Target, a glycoside hydrolase family 81 protein from Mycenaceae (possibly a single domain): MYTNPPTFCPNMRFTIFASALFAAVGLVHAADDRLLFTIPAGDSMDKFTADFTDACTNWQPALDQGLTFVEALVEPGDFSGKNADTEAKIVCSFTDGTTIETFTNDVAASLGATPA

Starting binder, a 126-residue nanobody: QVQLQESGGGLVAAGGSLRLSCAASGNIFGIIVMGWYRQAPGKERELVASISRDGIPNYADSVKGRFTISRDNAKNTVYLAMASLKPEDTAVYYCAAIKPLELSPSGSILEVDQYWGQGTQVTVSS

Predicted complex (target, then binder):
């Protein structure tokens, strides 16, 4: 929820909370593709980082579209820097050569991580 | 500006091997991914293999187990070792490189530029 200049956010095509949150507000901001997830119960952050990176880089739906892998990012903790053992900010992104397309939600769900 | 120069293409019998090279020059620091695409006559260009700066490779299903991508960061060169070649592998092979164009304040990549080589022909005879 913001006030200032409109920006293109690459993840506008990924309707995070599309049914609930975006209906309320409309808008935005400097883009930030990171999403906050709770890692699967019983996983260490090191294990989750390895699993997310592997799943993202081999994400077959993106590869089937002919997209090129760009980034798999896992940063432990929430946006306040807390909960570093159980939550992470994550990105999985690919490109067609111009536009970034993210698969963060799909990859996270495939591993059993849940939105925080 | 990034310049990419492919080499190593040619004519080879089915079952044979080739090794493609792609040397990057110009404004090359910051390249995060290099890779190979191919385009056969009458077909769309398709990803063959890519490799990240950290050495993480990806392959199209059609080449898994037969092709190996590798990167020599000191030479800014990527290689595609192609084995067990089939007539279906006949195409022009293009090297590509990706650089970040815009980062978020947190350092995630928001936009990229992609650069292409001129292509090298690979022909696999039956």
């Amino acid at each position: 929820m913001y006030t200032n200049p409109p920006t293109f956010c690459p993840n506008m095509r990924f309707t995070i909370f599309a049914s609930a949150l975006f209906a309320a507000v409309g808008l935005v901001h400097a883009a930030d593709d990171r999403l906050l997830f709770t890692i699967p119960a019983g996983d260490s952050m090191d294990k989750f980082t390895a699993d997310f990176t592997d799943a993202c880089t081999n994400w077959q739906p993106a590869l089937d579209q002919g997209l090129t892998f760009v980034e798999a990012l896992v940063e432990p903790g929430d946006f306040s820097g807390k909960n570093a053992d159980t939550e992470a900010k994550i990105v999985c992104s690919f490109t067609d050569g111009t536009t970034i397309e993210t698969f963060t939600n799909d990859v996270a769900a495939s591993l059993g991580a849940t939105p925080a | 500006q990034v310049q990419l120069q492919e080499s190593g293409g040619g004519l080879v019998a089915a079952g044979g091997s080739l090794r493609l090279s792609c040397a990057a020059s110009g404004n090359i620091f910051g390249i995060i991914v290099m890779g190979w695409y191919r385009q056969a006559p009458g077909k769309e260009r398709e990803l063959v293999a890519s490799i990240s700066r950290d050495g993480i490779p990806n392959y199209a299903d059609s080449v898994k187990g037969r092709f190996t991508i590798s990167r020599d960061n000191a030479k800014n060169t990527v290689y595609l070792a192609m084995a067990s070649l089939k007539p279906e592998d006949t195409a022009v092979y293009y090297c590509a490189a990706i650089k970040p164009l815009e980062l978020s304040p947190s350092g995630s990549i928001l936009e990229v530029d992609q650069y292409w080589g001129q292509g090298t022909q690979v022909t696999v005879s039956s």

The site spanned a helical stretch of the target (Thr53 to Asp64), strands bearing Thr68 to Leu73, Thr95 and Ile100, and loops at Ala31 to Arg34 and Asp96 to Thr99. The binder's CDR2 lay against the helix, its framework Tyr37 hydrogen-bonded to target Thr68, and CDR3 reached across the strands and both loops. Residues were numbered sequentially along each chain, not by an antibody scheme.

All structures and binding effects described here were computed, and none was measured. Each trial was built on and compared with the parent, the best design up to that point.

## Trial 1: S50E

Ser50, in the binder's CDR2, only grazed target Thr68. S50E was predicted to be deleterious. The variant could not be placed confidently on the target, perhaps because a longer, charged side chain fitted poorly beside the strand.

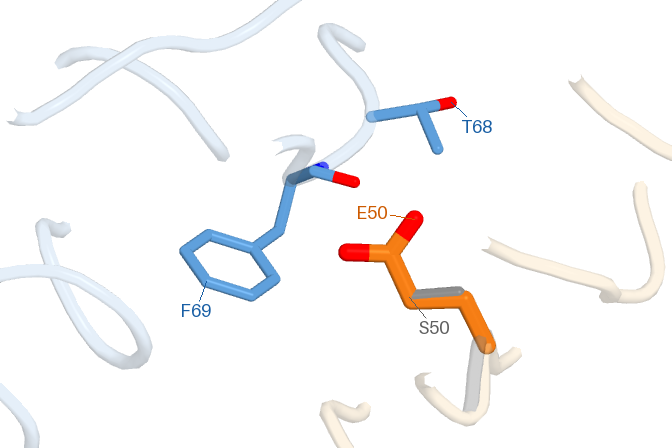
S50E laid onto the parent's pose near target Thr68 and Phe69, with the old side chain gray, the new one orange and target residues blue. Only one of the repeated predictions is pictured each time, with dashes for its possible hydrogen bonds; the text follows the consensus of the predictions, so the two can differ.

## Trial 2: I109F/V112I

In CDR3, Ile109 packed against target Val70 and Glu71 and made a backbone hydrogen bond to the latter, while Val112 rested on target Thr95 and Ile100. I109F/V112I was predicted to be deleterious and gave no reliable pose. Added bulk may have crowded the strands, but the effects of the two substitutions could not be separated.

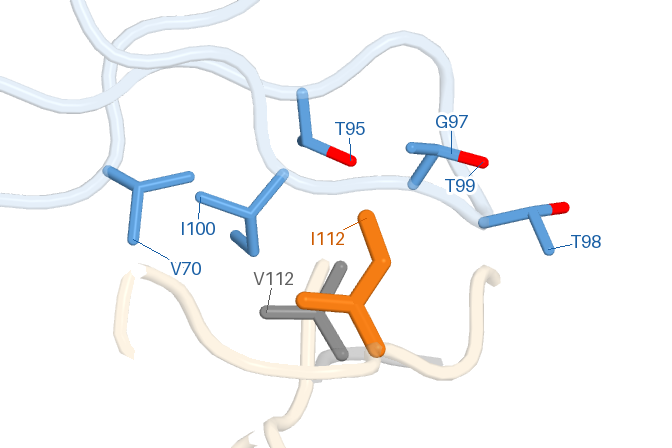
V112I laid onto the parent's pose, with target Val70, Thr95 and Gly97 to Ile100.

## Trial 3: S104D

CDR3 residue Ser104 lightly touched target Ala31. The prediction for S104D was deleterious. No convincing binding geometry emerged, possibly because the new carboxylate was repelled by target Asp32 and Asp33.

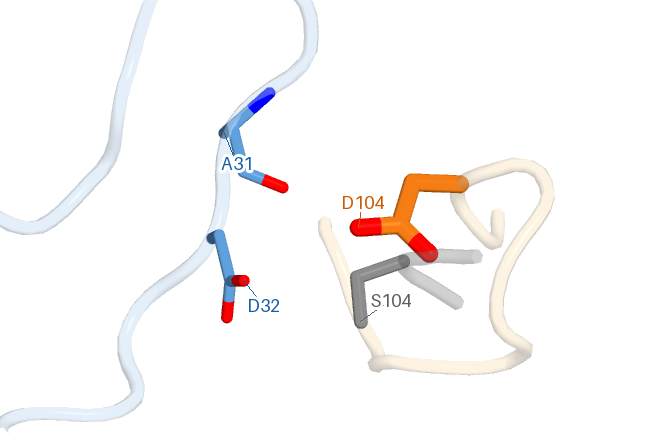
S104D laid onto the parent's pose beside target Ala31 and Asp32.

## Trial 4: S108R

Ser108 of CDR3 made only glancing contact with target Asp32, Asp33, Glu71, Leu73 and Val91. S108R was predicted to be beneficial and was carried forward.

Arg108 packed against target Asp33 and Val91. Binder Ser104 and Ser106 both gained hydrogen bonds to Asp33, with Ser106 releasing target Arg34. Binder Val112 reached target Gly97, while binder Leu110 left target Ala31. A long, positive side chain probably suited this acidic patch, although no salt bridge appeared in this model.

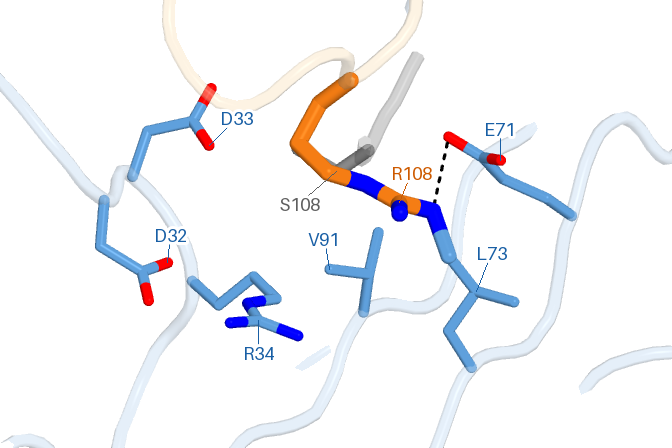
S108R among target Asp32, Asp33, Arg34, Glu71, Leu73 and Val91.

## Trial 5: I56L

Ile56, in CDR2, packed against Thr57 of the target helix. Predicted to be beneficial, I56L became part of the parent.

Leu56 merely brushed target Thr53 and Thr57. Binder Lys64 gained a hydrogen bond to target Gln60, and binder Val112 lost target Gly97. Leucine's different branching may have let CDR2 settle better, but its own contacts did not explain the gain.

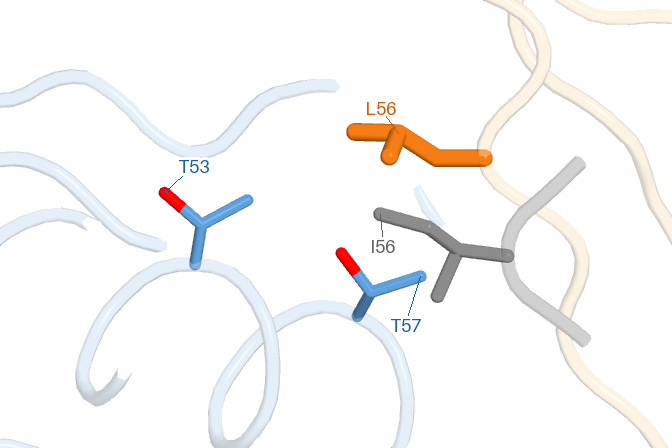
I56L beside target Thr53 and Thr57.

## Trial 6: E111K

Glu111 in CDR3 had only marginal contact with target Ile100. E111K was predicted to be neutral and was not retained.

Lys111 skimmed target Thr98 and Ile100. Binder Val112 regained target Gly97, whereas binder Ile109 lost its packing and backbone hydrogen bond with target Glu71. Tolerance of a charge reversal suggested that position 111 was peripheral.

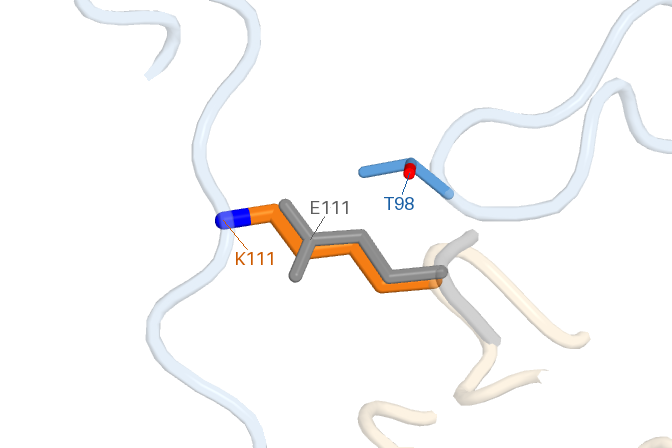
E111K near target Thr98, with the parent laid onto the new pose.

## Trial 7: L56N/S106Y

Binder Leu56 sat loosely against target Thr53 and Thr57, and Ser106 in CDR3 hydrogen-bonded to target Asp33. Together, L56N/S106Y were predicted to be strongly deleterious.

The binder shifted, with Asn56 still grazing the helix and Tyr106 lying against target Asp32. Binder Arg108 formed a salt bridge with target Glu71 but left Val91, binder Asn58 lost its hydrogen bond to the target Thr57 backbone, and binder Ile109 left target Val70. Polarity at position 56, bulk at 106, or both could have been responsible.

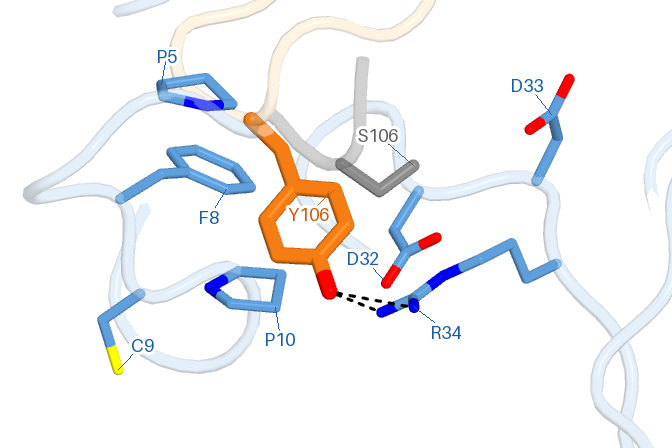
S106Y with target Asp32 to Arg34 and Pro5, Phe8, Cys9 and Pro10.

## Trial 8: I109F/E111N

Binder Ile109 engaged target Val70 and Glu71, including the backbone hydrogen bond, while binder Glu111 lay lightly on target Ile100. I109F/E111N was predicted to be deleterious.

In an altered pose, Phe109 packed against target Val70 and Ile100 instead of Glu71, and Asn111 brushed target Thr98 to Ile100. Binder Val33 and Leu56 gained packing, but binder Asn58, Lys64 and Arg108 lost contacts with target Leu63, Gln60 and Val91, respectively. Phe109 was common to this trial and trial 2, making its ring a plausible cause, though it was never tested alone.

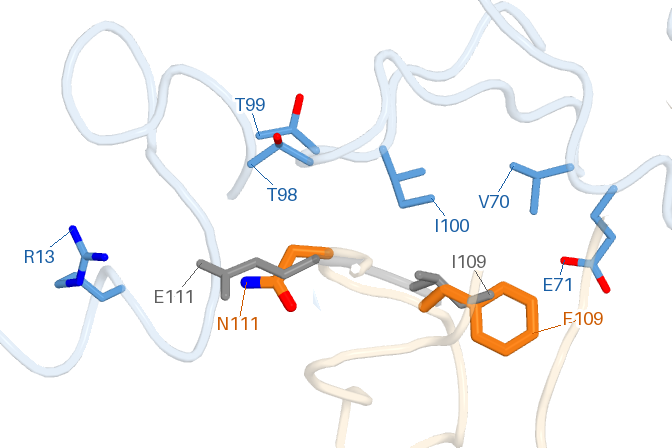
I109F/E111N with target Arg13, Val70, Glu71 and Thr98 to Ile100, the parent laid onto the new pose.

## Trial 9: D54T

Asp54 in CDR2 had no persistent contact with the target. D54T was predicted to be strongly deleterious, and the variant's placement was uncertain. No lost contact accounted for this; the aspartate may have helped shape the CDR2 turn.

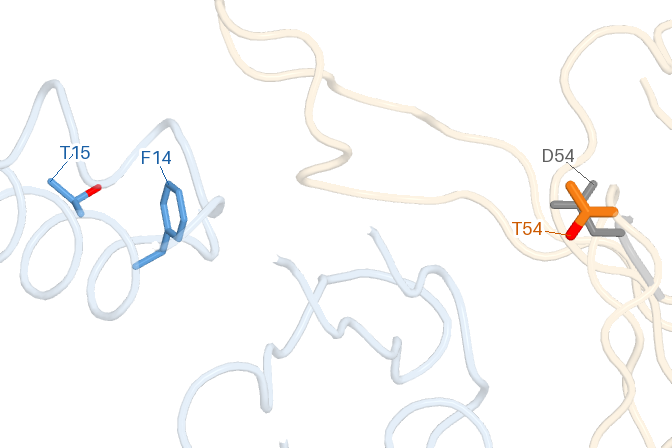
D54T with target Phe14 and Thr15.

## Trial 10: D54L

D54L replaced the same non-contacting binder aspartate with a hydrophobic residue. The predicted effect was strongly deleterious, again without a dependable pose. That both threonine and leucine fared so poorly was consistent with a structural role for Asp54, a residue type common in tight turns.

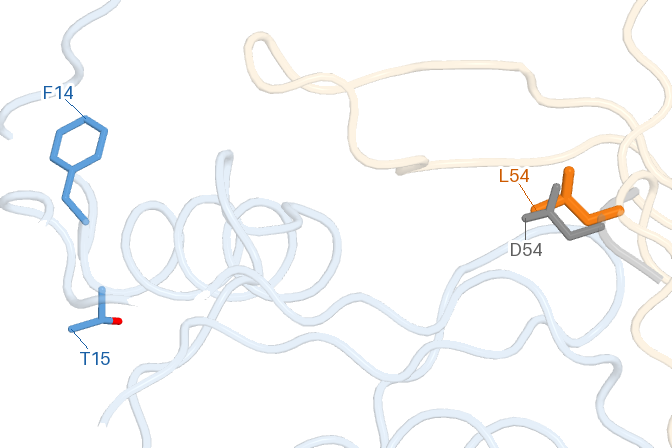
D54L with target Phe14 and Thr15.

## Trial 11: S106L

Binder Ser106 hydrogen-bonded to target Asp33. S106L was predicted to be neutral, and the parent stayed unchanged.

Leu106 packed against target Asp32. Binder Leu56 gained packing with target Thr53 and Phe69, and binder Ser104 bonded to the target Ala31 backbone. Against this, binder Asn58 lost its hydrogen bond to target Thr57, and binder Arg108 and Ile109 left target Val91 and Val70. The changes apparently balanced, implying that the serine hydroxyl was dispensable.

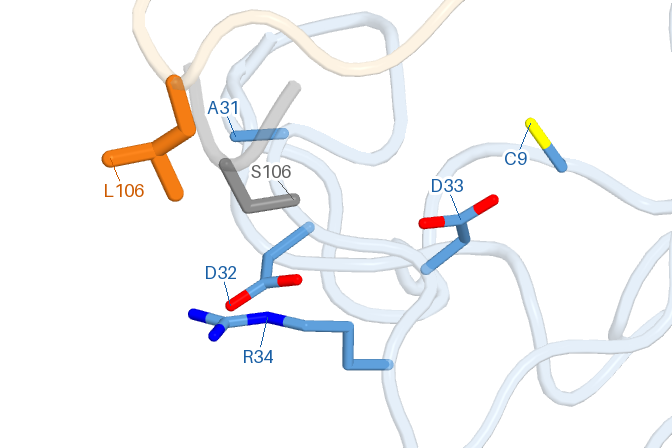
S106L beside target Cys9 and Ala31 to Arg34.

## Trial 12: N58Y

Asn58 in CDR2 hydrogen-bonded to the backbone of target Thr57 and packed against Thr57 and Leu63. A strongly deleterious effect was predicted for N58Y.

Tyr58 kept only the Leu63 contact, and the binder moved. Binder Lys64 lost its bond to target Gln60, although binder Asp61 escaped the like charge of target Asp64. The rigid ring probably could not reproduce the amide's backbone bonding in the space available.

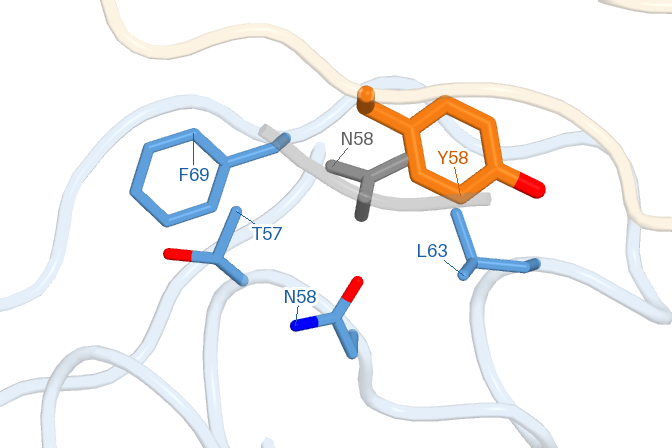
N58Y with target Thr57, Asn58, Leu63 and Phe69.

## Trial 13: L56S

Binder Leu56 made light contact with target Thr53 and Thr57. L56S was predicted to be strongly deleterious.

Ser56 held no lasting contact, the pose changed, and binder Asn58 lost its hydrogen bond to the target Thr57 backbone, while binder Val33 met target Thr68. Hydrophobic bulk at position 56 may therefore have steadied CDR2 against the helix, an interpretation also compatible with Asn56 in trial 7.

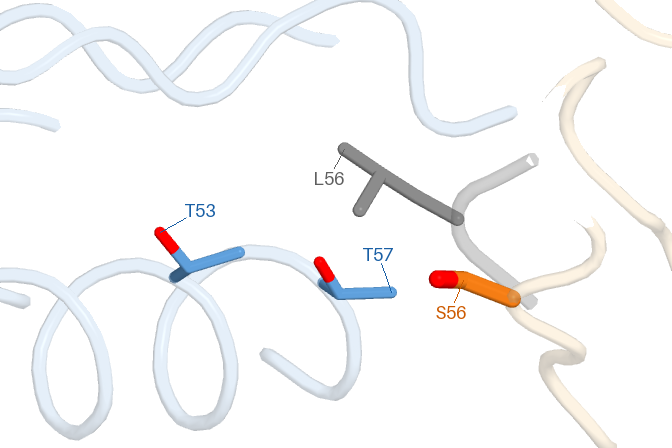
L56S beside target Thr53 and Thr57.

## Trial 14: N58Q

Binder Asn58 bonded to the target Thr57 backbone and lay against Thr57 and Leu63. N58Q was predicted to be beneficial, and this variant became the parent.

Gln58 hydrogen-bonded to the backbone of target Leu67 and Phe69 and packed against Leu63, Thr68 and Phe69. Binder Leu56 settled onto target Thr53 and Phe69, and binder Val112 regained target Gly97. The extra methylene probably brought the amide within reach of the strand's edge, outweighing the contacts lost by binder Lys64 with target Gln60 and by binder Ile109 with target Glu71.

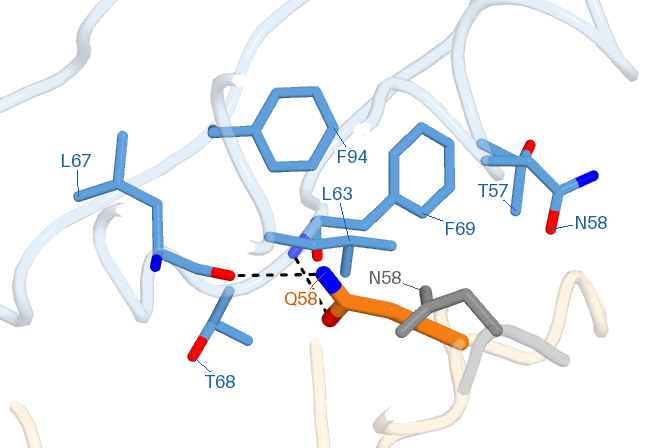
N58Q with target Thr57, Asn58, Leu63, Leu67 to Phe69 and Phe94.

## Trial 15: S50D

Binder Ser50 now grazed both Thr68 and Phe69 of the target. For S50D, the prediction was strongly deleterious.

Asp50 touched the same residues just as lightly, but the binder was displaced. Its Leu56 exchanged target Thr53 and Phe69 for Thr57, and its Gln58 stopped packing against target Thr68. Together with trial 1, this suggested that a carboxylate of either length was costly here, with no positive partner among the residues it faced.

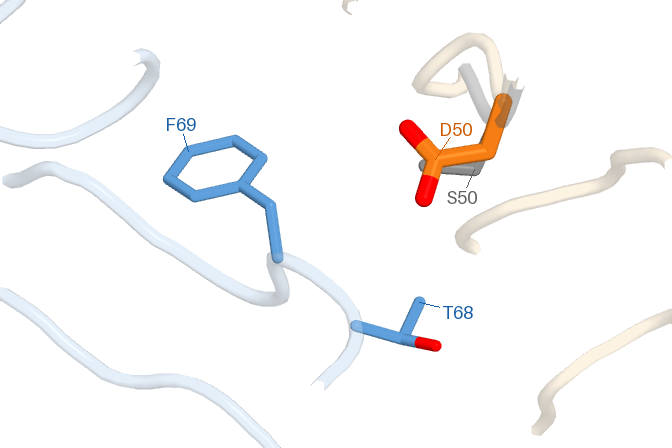
S50D beside target Thr68 and Phe69.

## Trial 16: S106I/E111K

In the current parent, Ser106 hydrogen-bonded to the target Ala31 backbone, and Glu111 was barely in reach of target Thr98. The combination S106I/E111K was predicted to be beneficial and was adopted.

Ile106 packed against target Asp32, Lys111 remained peripheral, and binder Arg108 lost its packing against target Asp33. Isoleucine may have fitted the loop well, and lysine may have complemented the acidic target. Neither could be credited separately, since E111K alone had been neutral on an earlier parent and S106I was never tried alone.

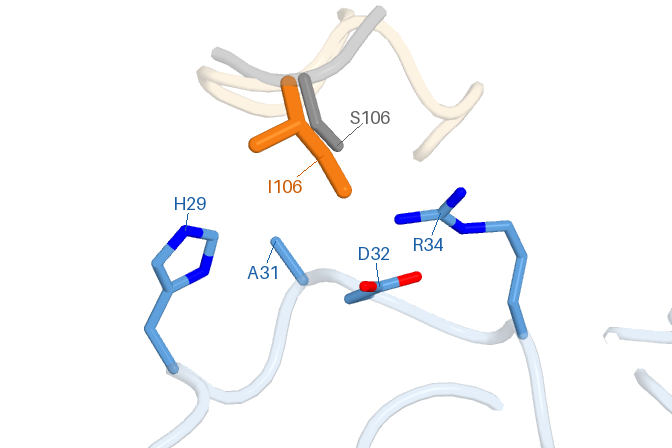
S106I with target His29, Ala31, Asp32 and Arg34, the parent laid onto the new pose.

## Final design and target preferences

The best design carried I56L/N58Q/S106I/S108R/E111K and was predicted to be a large improvement on the start, with a confidently modelled interface.

Final binder: QVQLQESGGGLVAAGGSLRLSCAASGNIFGIIVMGWYRQAPGKERELVASISRDGLPQYADSVKGRFTISRDNAKNTVYLAMASLKPEDTAVYYCAAIKPLELSPIGRILKVDQYWGQGTQVTVSS

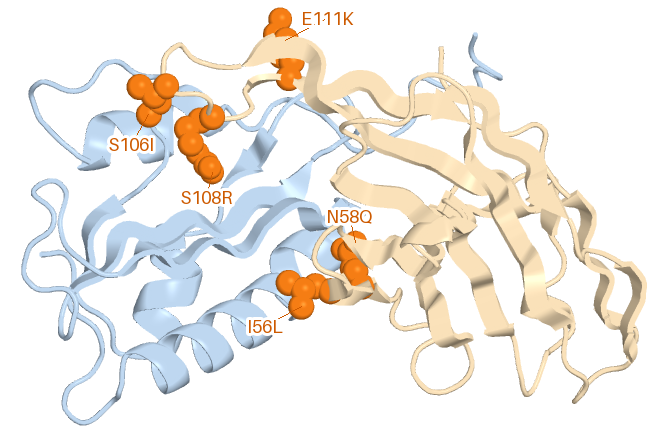
The final complex, with the target pale blue, the binder pale orange and side chains that differ from the start shown as orange spheres.

The modelled interface centered on target Thr68 and Phe69. Binder Tyr37 hydrogen-bonded to Thr68 and binder Ile98 packed against it, while binder Ser52, Leu56 and Gln58 surrounded Phe69. In CDR3, Arg108 formed salt bridges with target Asp33 and Glu71, Ser104 bonded to the target Ala31 backbone, and Ile109 packed against target Ile100. Binder Val112 and Gln114 covered the target's Gly97 loop, with Val112 pairing backbone to backbone with Thr98. Binder Asp61 hydrogen-bonded to target Gln60 but remained near the like charge of Asp64.

The predictions favored a hydrophobic leucine at binder position 56, an amide at 58 long enough to reach the target strand's backbone, and a long, positive side chain at 108 for the acidic patch. Position 106 accepted aliphatic residues and 111 tolerated either charge, with isoleucine and lysine favored as a pair. The predictions also favored keeping Asp54, despite its lack of contacts, and serine at 50 and 104. They disfavored acidic residues at those two positions, serine at 56 and tyrosine at 58. Asn56, Tyr106, Phe109, Asn111 and Ile112 appeared only in deleterious pairs, so the case against each was less certain.